The target is a DUF922 domain-containing protein from Flavobacteriaceae, possibly a single domain of it.

Target sequence: MQKWSIILVFLLLLGSKEEEFIEWSEDRKLTWADFKGDPDYDTDAAATTASGISYKLSAGITGDKVNLKCEVKTYFYPQSSWYKKELSDSIVLSHEQLHFDITELHARKLRKRIEEGSFTADVKAEVRAIYAEVNDALRLKQRAYDNATDFSRDHPKQREWGILIKKELSEFENYQ

Starting nanobody, numbered sequentially along the chain: EVQLVESGGGLVQAGGSLRLSCVASGITSDLYEIAWYRQPPGNERDWVATIFDSLASMADSVKGRFTVSRDNAKNTLYLQMNSLEPEDTATYYCWDDYKMIWGQGTLVTVSS

The two are predicted to dock like this:
Amino acid sequence: MQKWSIILVFLLLLGSKEEEFIEWSEDRKLTWADFKGDPDYDTDAAATTASGISYKLSAGITGDKVNLKCEVKTYFYPQSSWYKKELSDSIVLSHEQLHFDITELHARKLRKRIEEGSFTADVKAEVRAIYAEVNDALRLKQRAYDNATDFSRDHPKQREWGILIKKELSEFENYQ
Amino acid sequence: EVQLVESGGGLVQAGGSLRLSCVASGITSDLYEIAWYRQPPGNERDWVATIFDSLASMADSVKGRFTVSRDNAKNTLYLQMNSLEPEDTATYYCWDDYKMIWGQGTLVTVSS
């Protein structure tokens, strides 16, 4: 049984400018031209998607109230994502796209948690804790997806997960 | 508040069967998308199964031995575990994927 490479998640910091990124959007699907990293021929994986959730937090305290502004973004990292042309087709590309979609789903869950949360003066630590929980859930979901689809090789399961994630995204559409 | 409560864990001999339940308690809610995860001693939680609408999906390691089912009238999800192996020893958790809520877990020990 051949193995697939692990997805790398990067936290993008303000002022860090060395890595290109593509922000997730409904109308902008990945193509193989977006996968610009050097393929890792020491692994049997056909492709790797590097994506992650980034946030910027500003908070102020007026009396007892915490004023919170949090921007959450979902990024794909072309230089950390790669594919092997001889092993990659449209099914593999759709598999990689769904990895990116699952990351956006979790960004929406993060936006929901922050919007609905009640925060204290310790808001920086409280948001960091929520972010850690969401990233744990993301990692677990990404692993479940690869296991269920046998890394795209189980075509019926690949189609079923596409339907699942599309429906989940629509249920979180207000947190886009 | 909604809580998820697992039950049905215990000690069983290899080859045996157990049926785990996951019940929403507190404010009654629909179990929209529920997954089973398990955490073997000293390891991270691993995905076991998901039930979503009419879709059921199982990890390869339990395919053919475990099944999931739902009783909507009781807001209960079941994990039927057959042909248990010592490697199935773990704390089993249900996970509401929509609300991102864990249950407390139920321990399953499979003796060789």
């Amino acid at each position: 049984m051949q193995k697939w490479s692990i997805i790398l998640v990067f936290l993008l910091l303000l002022g860090s400018k060395e890595e290109e990124f593509i922000e997730w959007s409904e109308d902008r699907k990945l193509t193989w031209a977006d996968f610009k990293g050097d393929p890792d021929y020491d692994t049997d994986a056909a492709a790797t998607t590097a994506s992650g959730i980034s946030y910027k937090l500003s908070a102020g305290i007026t009396g007892d109230k915490v004023n919170l502004k949090c921007e959450v973004k979902t990024y794909f990292y072309p230089q950390s994502s790669w594919y092997k042309k001889e092993l990659s087709d449209s099914i593999v590309l759709s598999h990689e796209q769904l990895h990116f979609d699952i990351t956006e789903l979790h960004a929406r869950k993060l936006r929901k948690r922050i919007e609905e949360g009640s925060f204290t003066a310790d808001v920086k630590a409280e948001v960091r804790a929520i972010y850690a929980e969401v990233n744990d859930a993301l990692r677990l979901k990404q692993r479940a997806y690869d296991n269920a689809t046998d890394f795209s090789r189980d075509h019926p399961k690949q189609r079923e997960w596409g339907i699942l994630i599309k429906k989940e995204l629509s249920e979180f559409e207000n947190y886009q | 508040e909604v809580q998820l409560v697992e039950s049905g864990g215990g000690l069983v001999q290899a080859g045996g069967s157990l049926r785990l339940s996951c019940v929403a308690s507190g404010i009654t809610s629909d179990l929209y998308e529920i997954a089973w995860y398990r955490q073997p001693p000293g390891n991270e939680r691993d995905w076991v199964a998901t039930i979503f609408d009419s879709l059921a999906s199982m990890a390869d390691s339990v395919k053919g031995r475990f099944t999931v089912s739902r009783d909507n009238a009781k807001n209960t999800l079941y994990l039927q575990m057959n042909s248990l192996e010592p490697e199935d020893t773990a704390t089993y958790y249900c996970w509401d994927d929509y609300k991102m809520i864990w249950g407390q877990g139920t321990l399953v020990t499979v003796s060789s």

All structures and binding effects described here are computed, not measured.

## Candidate 1: position 33

What does E33T do in the binder's CDR1?

Result: The modelled interaction gets weaker. The binder's Glu33 forms a salt bridge with the target's Lys141, despite lying near the like-charged Glu168. The variant has no reliable pose, but short, neutral threonine cannot supply that bridge, which probably matters more than the repulsion.

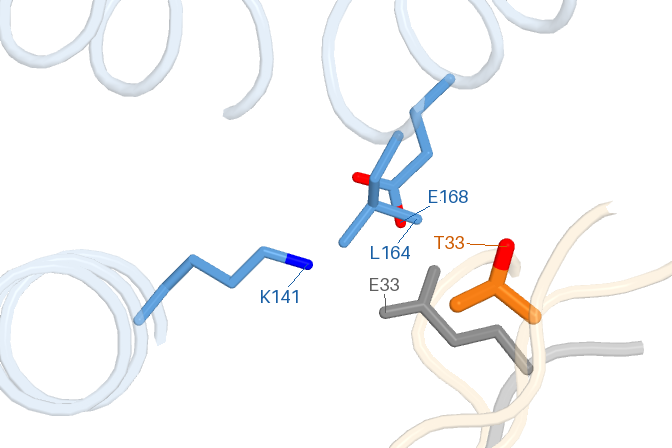
E33T near target Lys141, Leu164 and Glu168, with the old side chain gray, the new one orange and target residues blue. In every panel, a dashed line is a polar contact in that particular model; the text follows the consensus of the predictions, so the two can differ.

## Candidate 2: position 52

How does F52Y, in CDR2, compare?

Result: Predicted binding is essentially unchanged, and the starting design remains the current lead. Phe52 rests against the target's Leu164 and Lys167, while tyrosine keeps only Leu164. The added hydroxyl seems to offer no advantage.

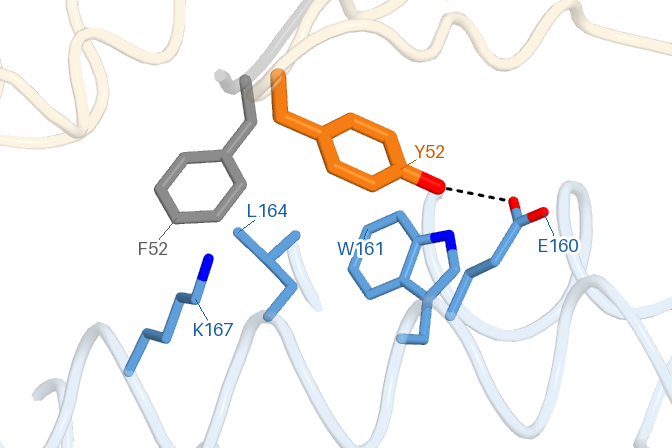
F52Y with target Glu160, Trp161, Leu164 and Lys167.

## Candidate 3: positions 53 and 97

What happens with D53S+D97E?

Result: The pair is predicted to diminish binding sharply. In CDR2, Asp53 pairs with the target's Lys167. In CDR3, Asp97 forms salt bridges with the target's Lys109 and Lys141, plus a backbone hydrogen bond to Lys109. Serine removes a charge and glutamate moves one outward. Either could be responsible, and no trustworthy pose emerges.

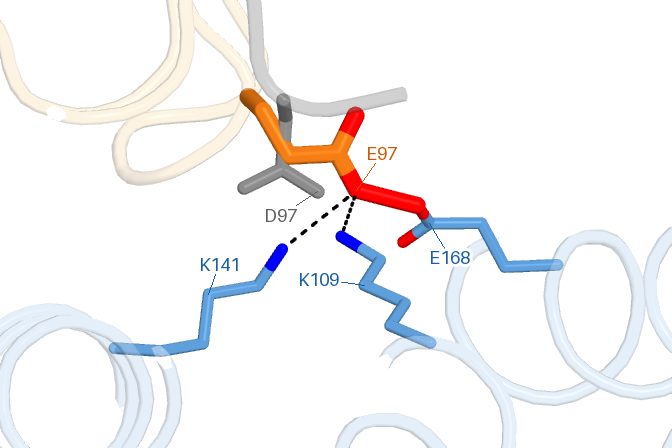
D97E with target Lys109, Lys141 and Glu168.

## Candidate 4: positions 33 and 98

What is the effect of E33R+Y98N?

Result: This candidate is expected to be a much weaker binder, and its placement is uncertain. Arginine puts a positive charge where Glu33 paired with the target's Lys141. Asparagine removes the CDR3 ring that lay against the target's Phe172. Both plausibly hurt.

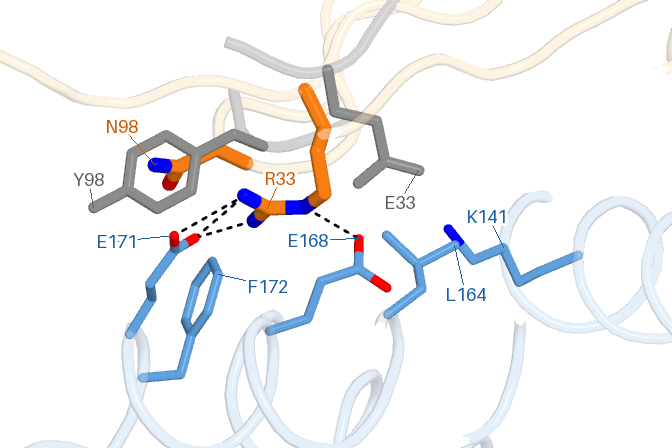
E33R+Y98N with target Lys141, Leu164, Glu168, Glu171 and Phe172.

## Candidate 5: positions 52 and 99

How does the binder fare with F52L+K99R?

Result: It is predicted to bind more tightly and becomes the current lead. Leu52 meets the target's Leu164 and Lys167 just as phenylalanine did, so an aromatic ring appears unnecessary. Neither lysine nor arginine at CDR3 position 99 touches the target consistently. The contacts do not explain the gain, and neither substitution can be credited alone.

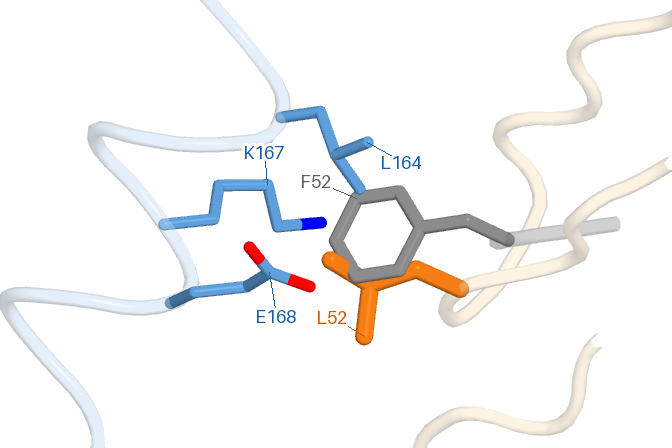
F52L with target Leu164, Lys167 and Glu168.

## Candidate 6: positions 50 and 57

What follows from T50R+S57K in CDR2?

Result: The pair is computed to be strongly unfavorable, with no dependable pose. Thr50 has no lasting target contact, while Ser57 hydrogen-bonds to the target's Glu160 and Trp161. Long, positive side chains may crowd this region or repel the target's lysines.

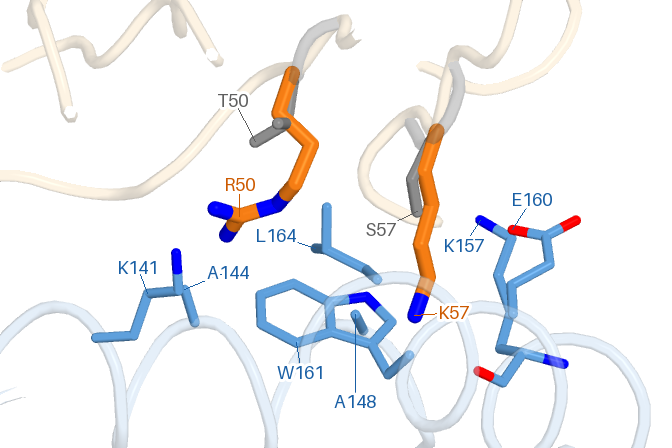
T50R+S57K laid onto the earlier design's pose, with target Lys141, Ala144, Ala148, Lys157, Glu160, Trp161 and Leu164.

## Candidate 7: positions 56 and 100

What does A56Y+M100W do?

Result: The modelled interaction gets far weaker. Ala56 in CDR2 only grazes the target's Glu160, whereas Met100 in CDR3 nestles against its Lys109, Arg113 and Val134. Rigid tryptophan may not fit where flexible methionine does. Without a credible pose, though, tyrosine could equally be the cause.

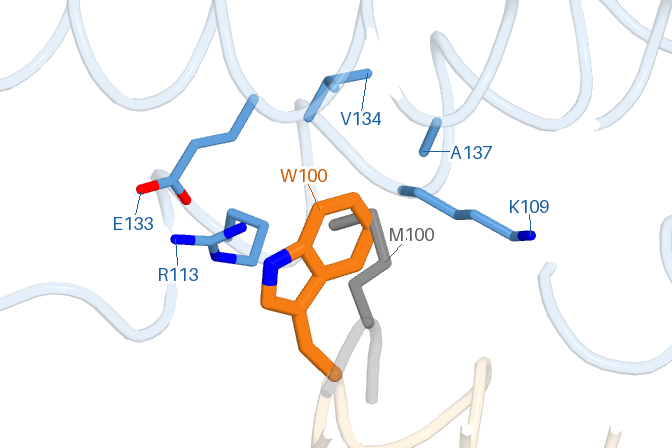
M100W with target Lys109, Arg113, Glu133, Val134 and Ala137.

## Candidate 8: position 32

How does Y32I, in CDR1, affect binding?

Result: It is predicted to boost binding and joins the current lead. Tyr32 both touches and hydrogen-bonds to the target's Glu171. Isoleucine keeps only the packing, so the hydrogen bond seems dispensable. Elsewhere, the binder's Ser57 gains packing against the target's Glu160, and its Lys63 nears the like-charged Lys157. A small shift in seating may contribute.

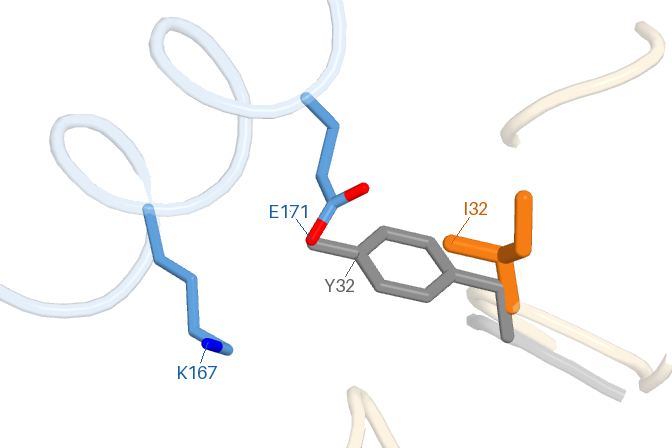
Y32I with target Lys167 and Glu171.

## Candidate 9: positions 33 and 100

What comes of E33K+M100A?

Result: The candidate is predicted to bind far more weakly and cannot be placed reliably. Lysine reverses the charge that paired with the target's Lys141. Alanine is probably too short to fill methionine's place against the target's Lys109, Arg113 and Val134. Their separate costs are unknown.

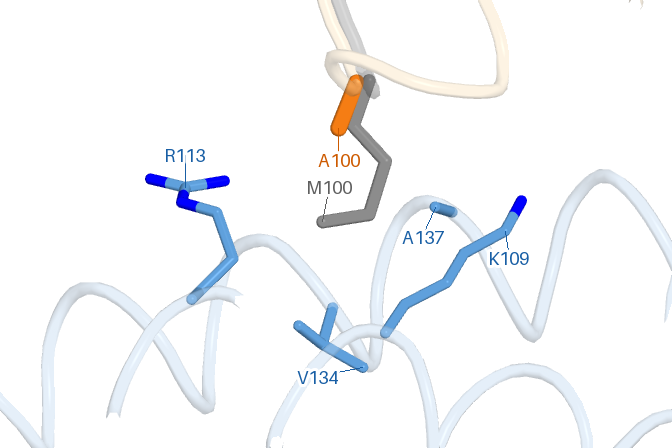
M100A laid onto the earlier design's pose, with target Lys109, Arg113, Val134 and Ala137.

## Candidate 10: position 100

What about M100V on its own?

Result: This substitution is computed to be highly unfavorable. Valine still touches the target's Lys109 but loses Arg113 and Val134, and the binder's Ser57 stops packing against the target's Glu160. Being hydrophobic is apparently not enough here. Methionine's reach and flexibility seem to matter, which also fits the tryptophan and alanine candidates.

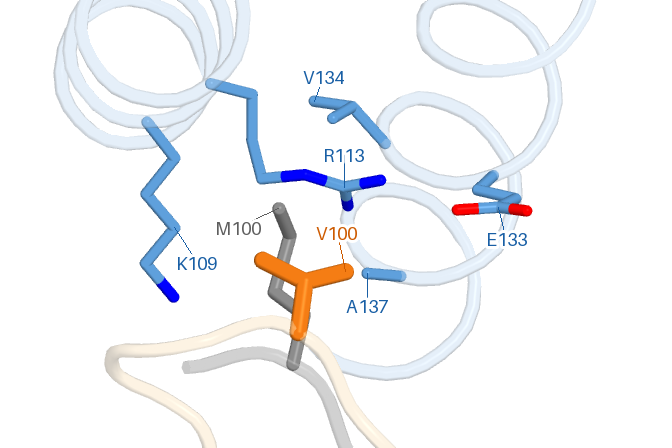
M100V with target Lys109, Arg113, Glu133, Val134 and Ala137.

## Candidate 11: position 58

What changes with M58Y in CDR2?

Result: The variant is expected to be a weaker binder. Position 58 keeps its backbone hydrogen bond to the target's Lys157. However, the binder's Asp60 loses its salt bridge to that lysine, and Ser57 loses its packing against the target's Glu160. The ring may disturb its neighbors.

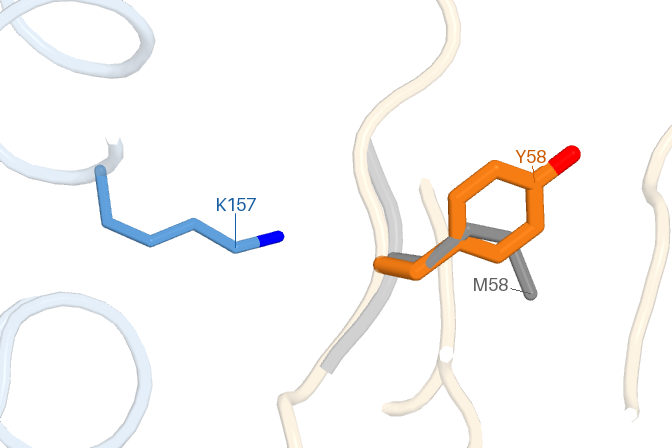
M58Y with target Lys157.

## Candidate 12: positions 52 and 57

How does L52N+S57L perform?

Result: The modelled interaction gets stronger, and both substitutions enter the current lead. Leu52 touched the target's Leu164, Lys167 and Glu168, while Asn52 keeps only Lys167, against which the binder's Asp53 stops packing. Leu57 gives up serine's hydrogen bond to the target's Glu160 but lies against both Glu160 and Leu164. Position 57 may be taking over the hydrophobic contact with Leu164, though neither substitution is tested alone.

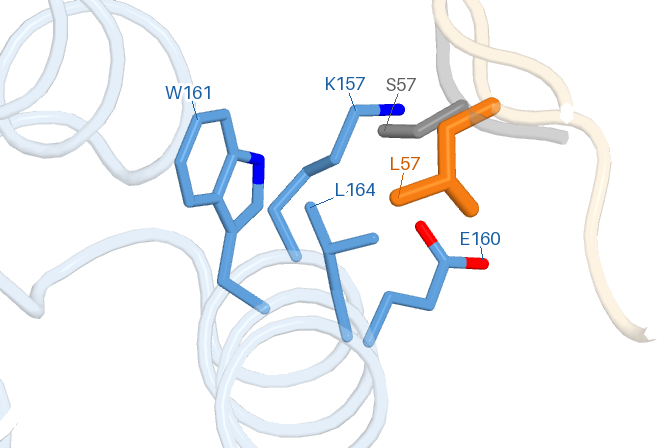
S57L with target Lys157, Glu160, Trp161 and Leu164.

## Candidate 13: position 98

What does Y98D do?

Result: It is predicted to diminish binding. Tyr98 lies against the target's Lys112 and Phe172. Aspartate keeps only Phe172 and brings a negative charge near the target's Glu171, with which the binder's Ile32 loses contact. Repulsion and a smaller packing surface are the likely costs.

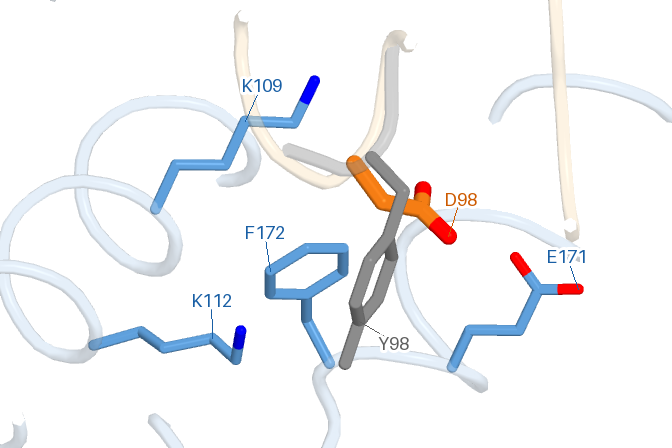
Y98D with target Lys109, Lys112, Glu171 and Phe172.

## Candidate 14: positions 52 and 57

Where does N52F+L57E lead?

Result: The modelled interaction gets much weaker. Phe52 touches the target's Leu164 instead of Lys167. Glu57 leaves Leu164 for the target's Lys157 and sits near the like-charged Glu160. The binder's Leu55 moves from the target's Ile163 to Glu160, Trp47 loses the target's Trp161, and Met58 loses its backbone hydrogen bond. Earlier designs accommodate Phe52, so the acid is the likelier cause, although this remains an inference.

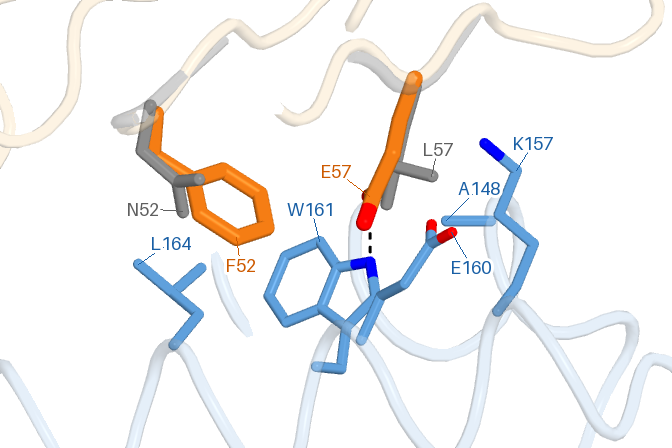
N52F+L57E, with the old binder laid onto the new pose, near target Ala148, Lys157, Glu160, Trp161 and Leu164.

## Candidate 15: positions 32 and 57

What is the effect of I32E+L57I?

Result: The pair is computed to be unfavorable. Glu32 only brushes the target's Glu171, a fellow acid against which isoleucine packed. Ile57 keeps the target's Glu160 but trades Leu164 for Trp161. The binder's Thr50 gains contact with Leu164 as Leu55 loses it. Either the charge or the altered branching could be responsible.

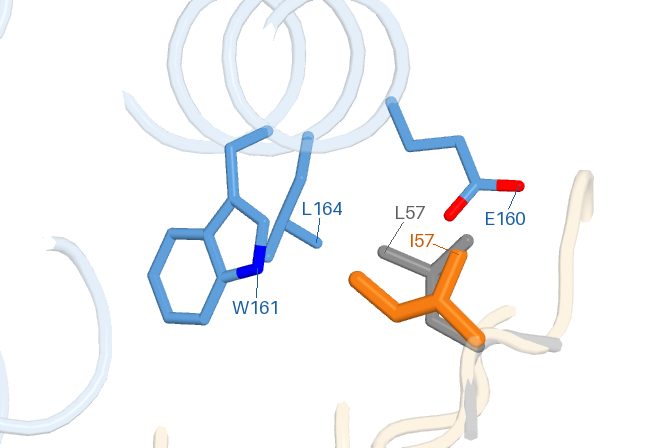
L57I with target Glu160, Trp161 and Leu164.

## The best design

Candidate 12 is the best overall, carrying Y32I+F52N+S57L+K99R relative to the start. It is predicted to bind far more tightly than the starting nanobody, with a confidently modelled interface.

Its sequence: EVQLVESGGGLVQAGGSLRLSCVASGITSDLIEIAWYRQPPGNERDWVATINDSLALMADSVKGRFTVSRDNAKNTLYLQMNSLEPEDTATYYCWDDYRMIWGQGTLVTVSS

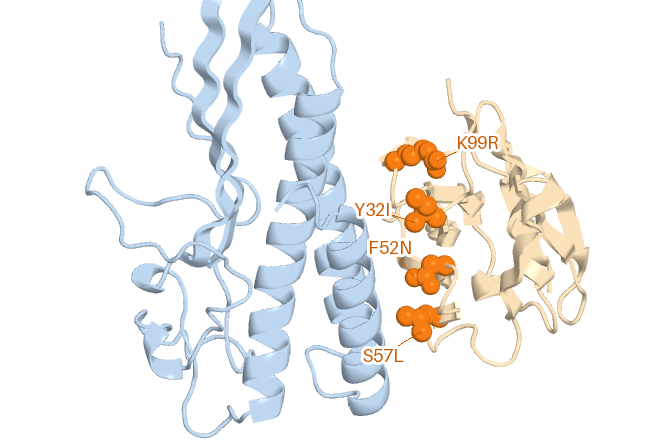
The final complex, with the target pale blue, the binder pale orange and side chains that differ from the start as orange spheres.

## What the target wants

The predictions favor acids facing the lysines on the target's helices: binder Glu33 at Lys141, Asp97 at Lys109 and Lys141, and Asp53 at Lys167. Of these, only Glu33 is tested alone.

They also favor well-fitted packing. Binder position 100 suits long, flexible methionine against the target's Lys109, Arg113 and Val134. Tyr98 covers the target's Lys112 and Phe172, Ile32 meets Glu171, and Leu57, paired with Asn52, meets Glu160 and Leu164. Position 52 accepts varied side chains. The binder's Tyr37, Trp47, Trp95 and Trp102 provide untested aromatic contacts along the target stretch from Ala137 to Ala148.

The modelled outcomes argue against removing the acid at binder position 33, shortening Met100 or putting tyrosine at 58. They also discourage acids near the target's Glu171 and Glu160, most clearly at binder position 98 and, from paired substitutions only, at 32 and 57.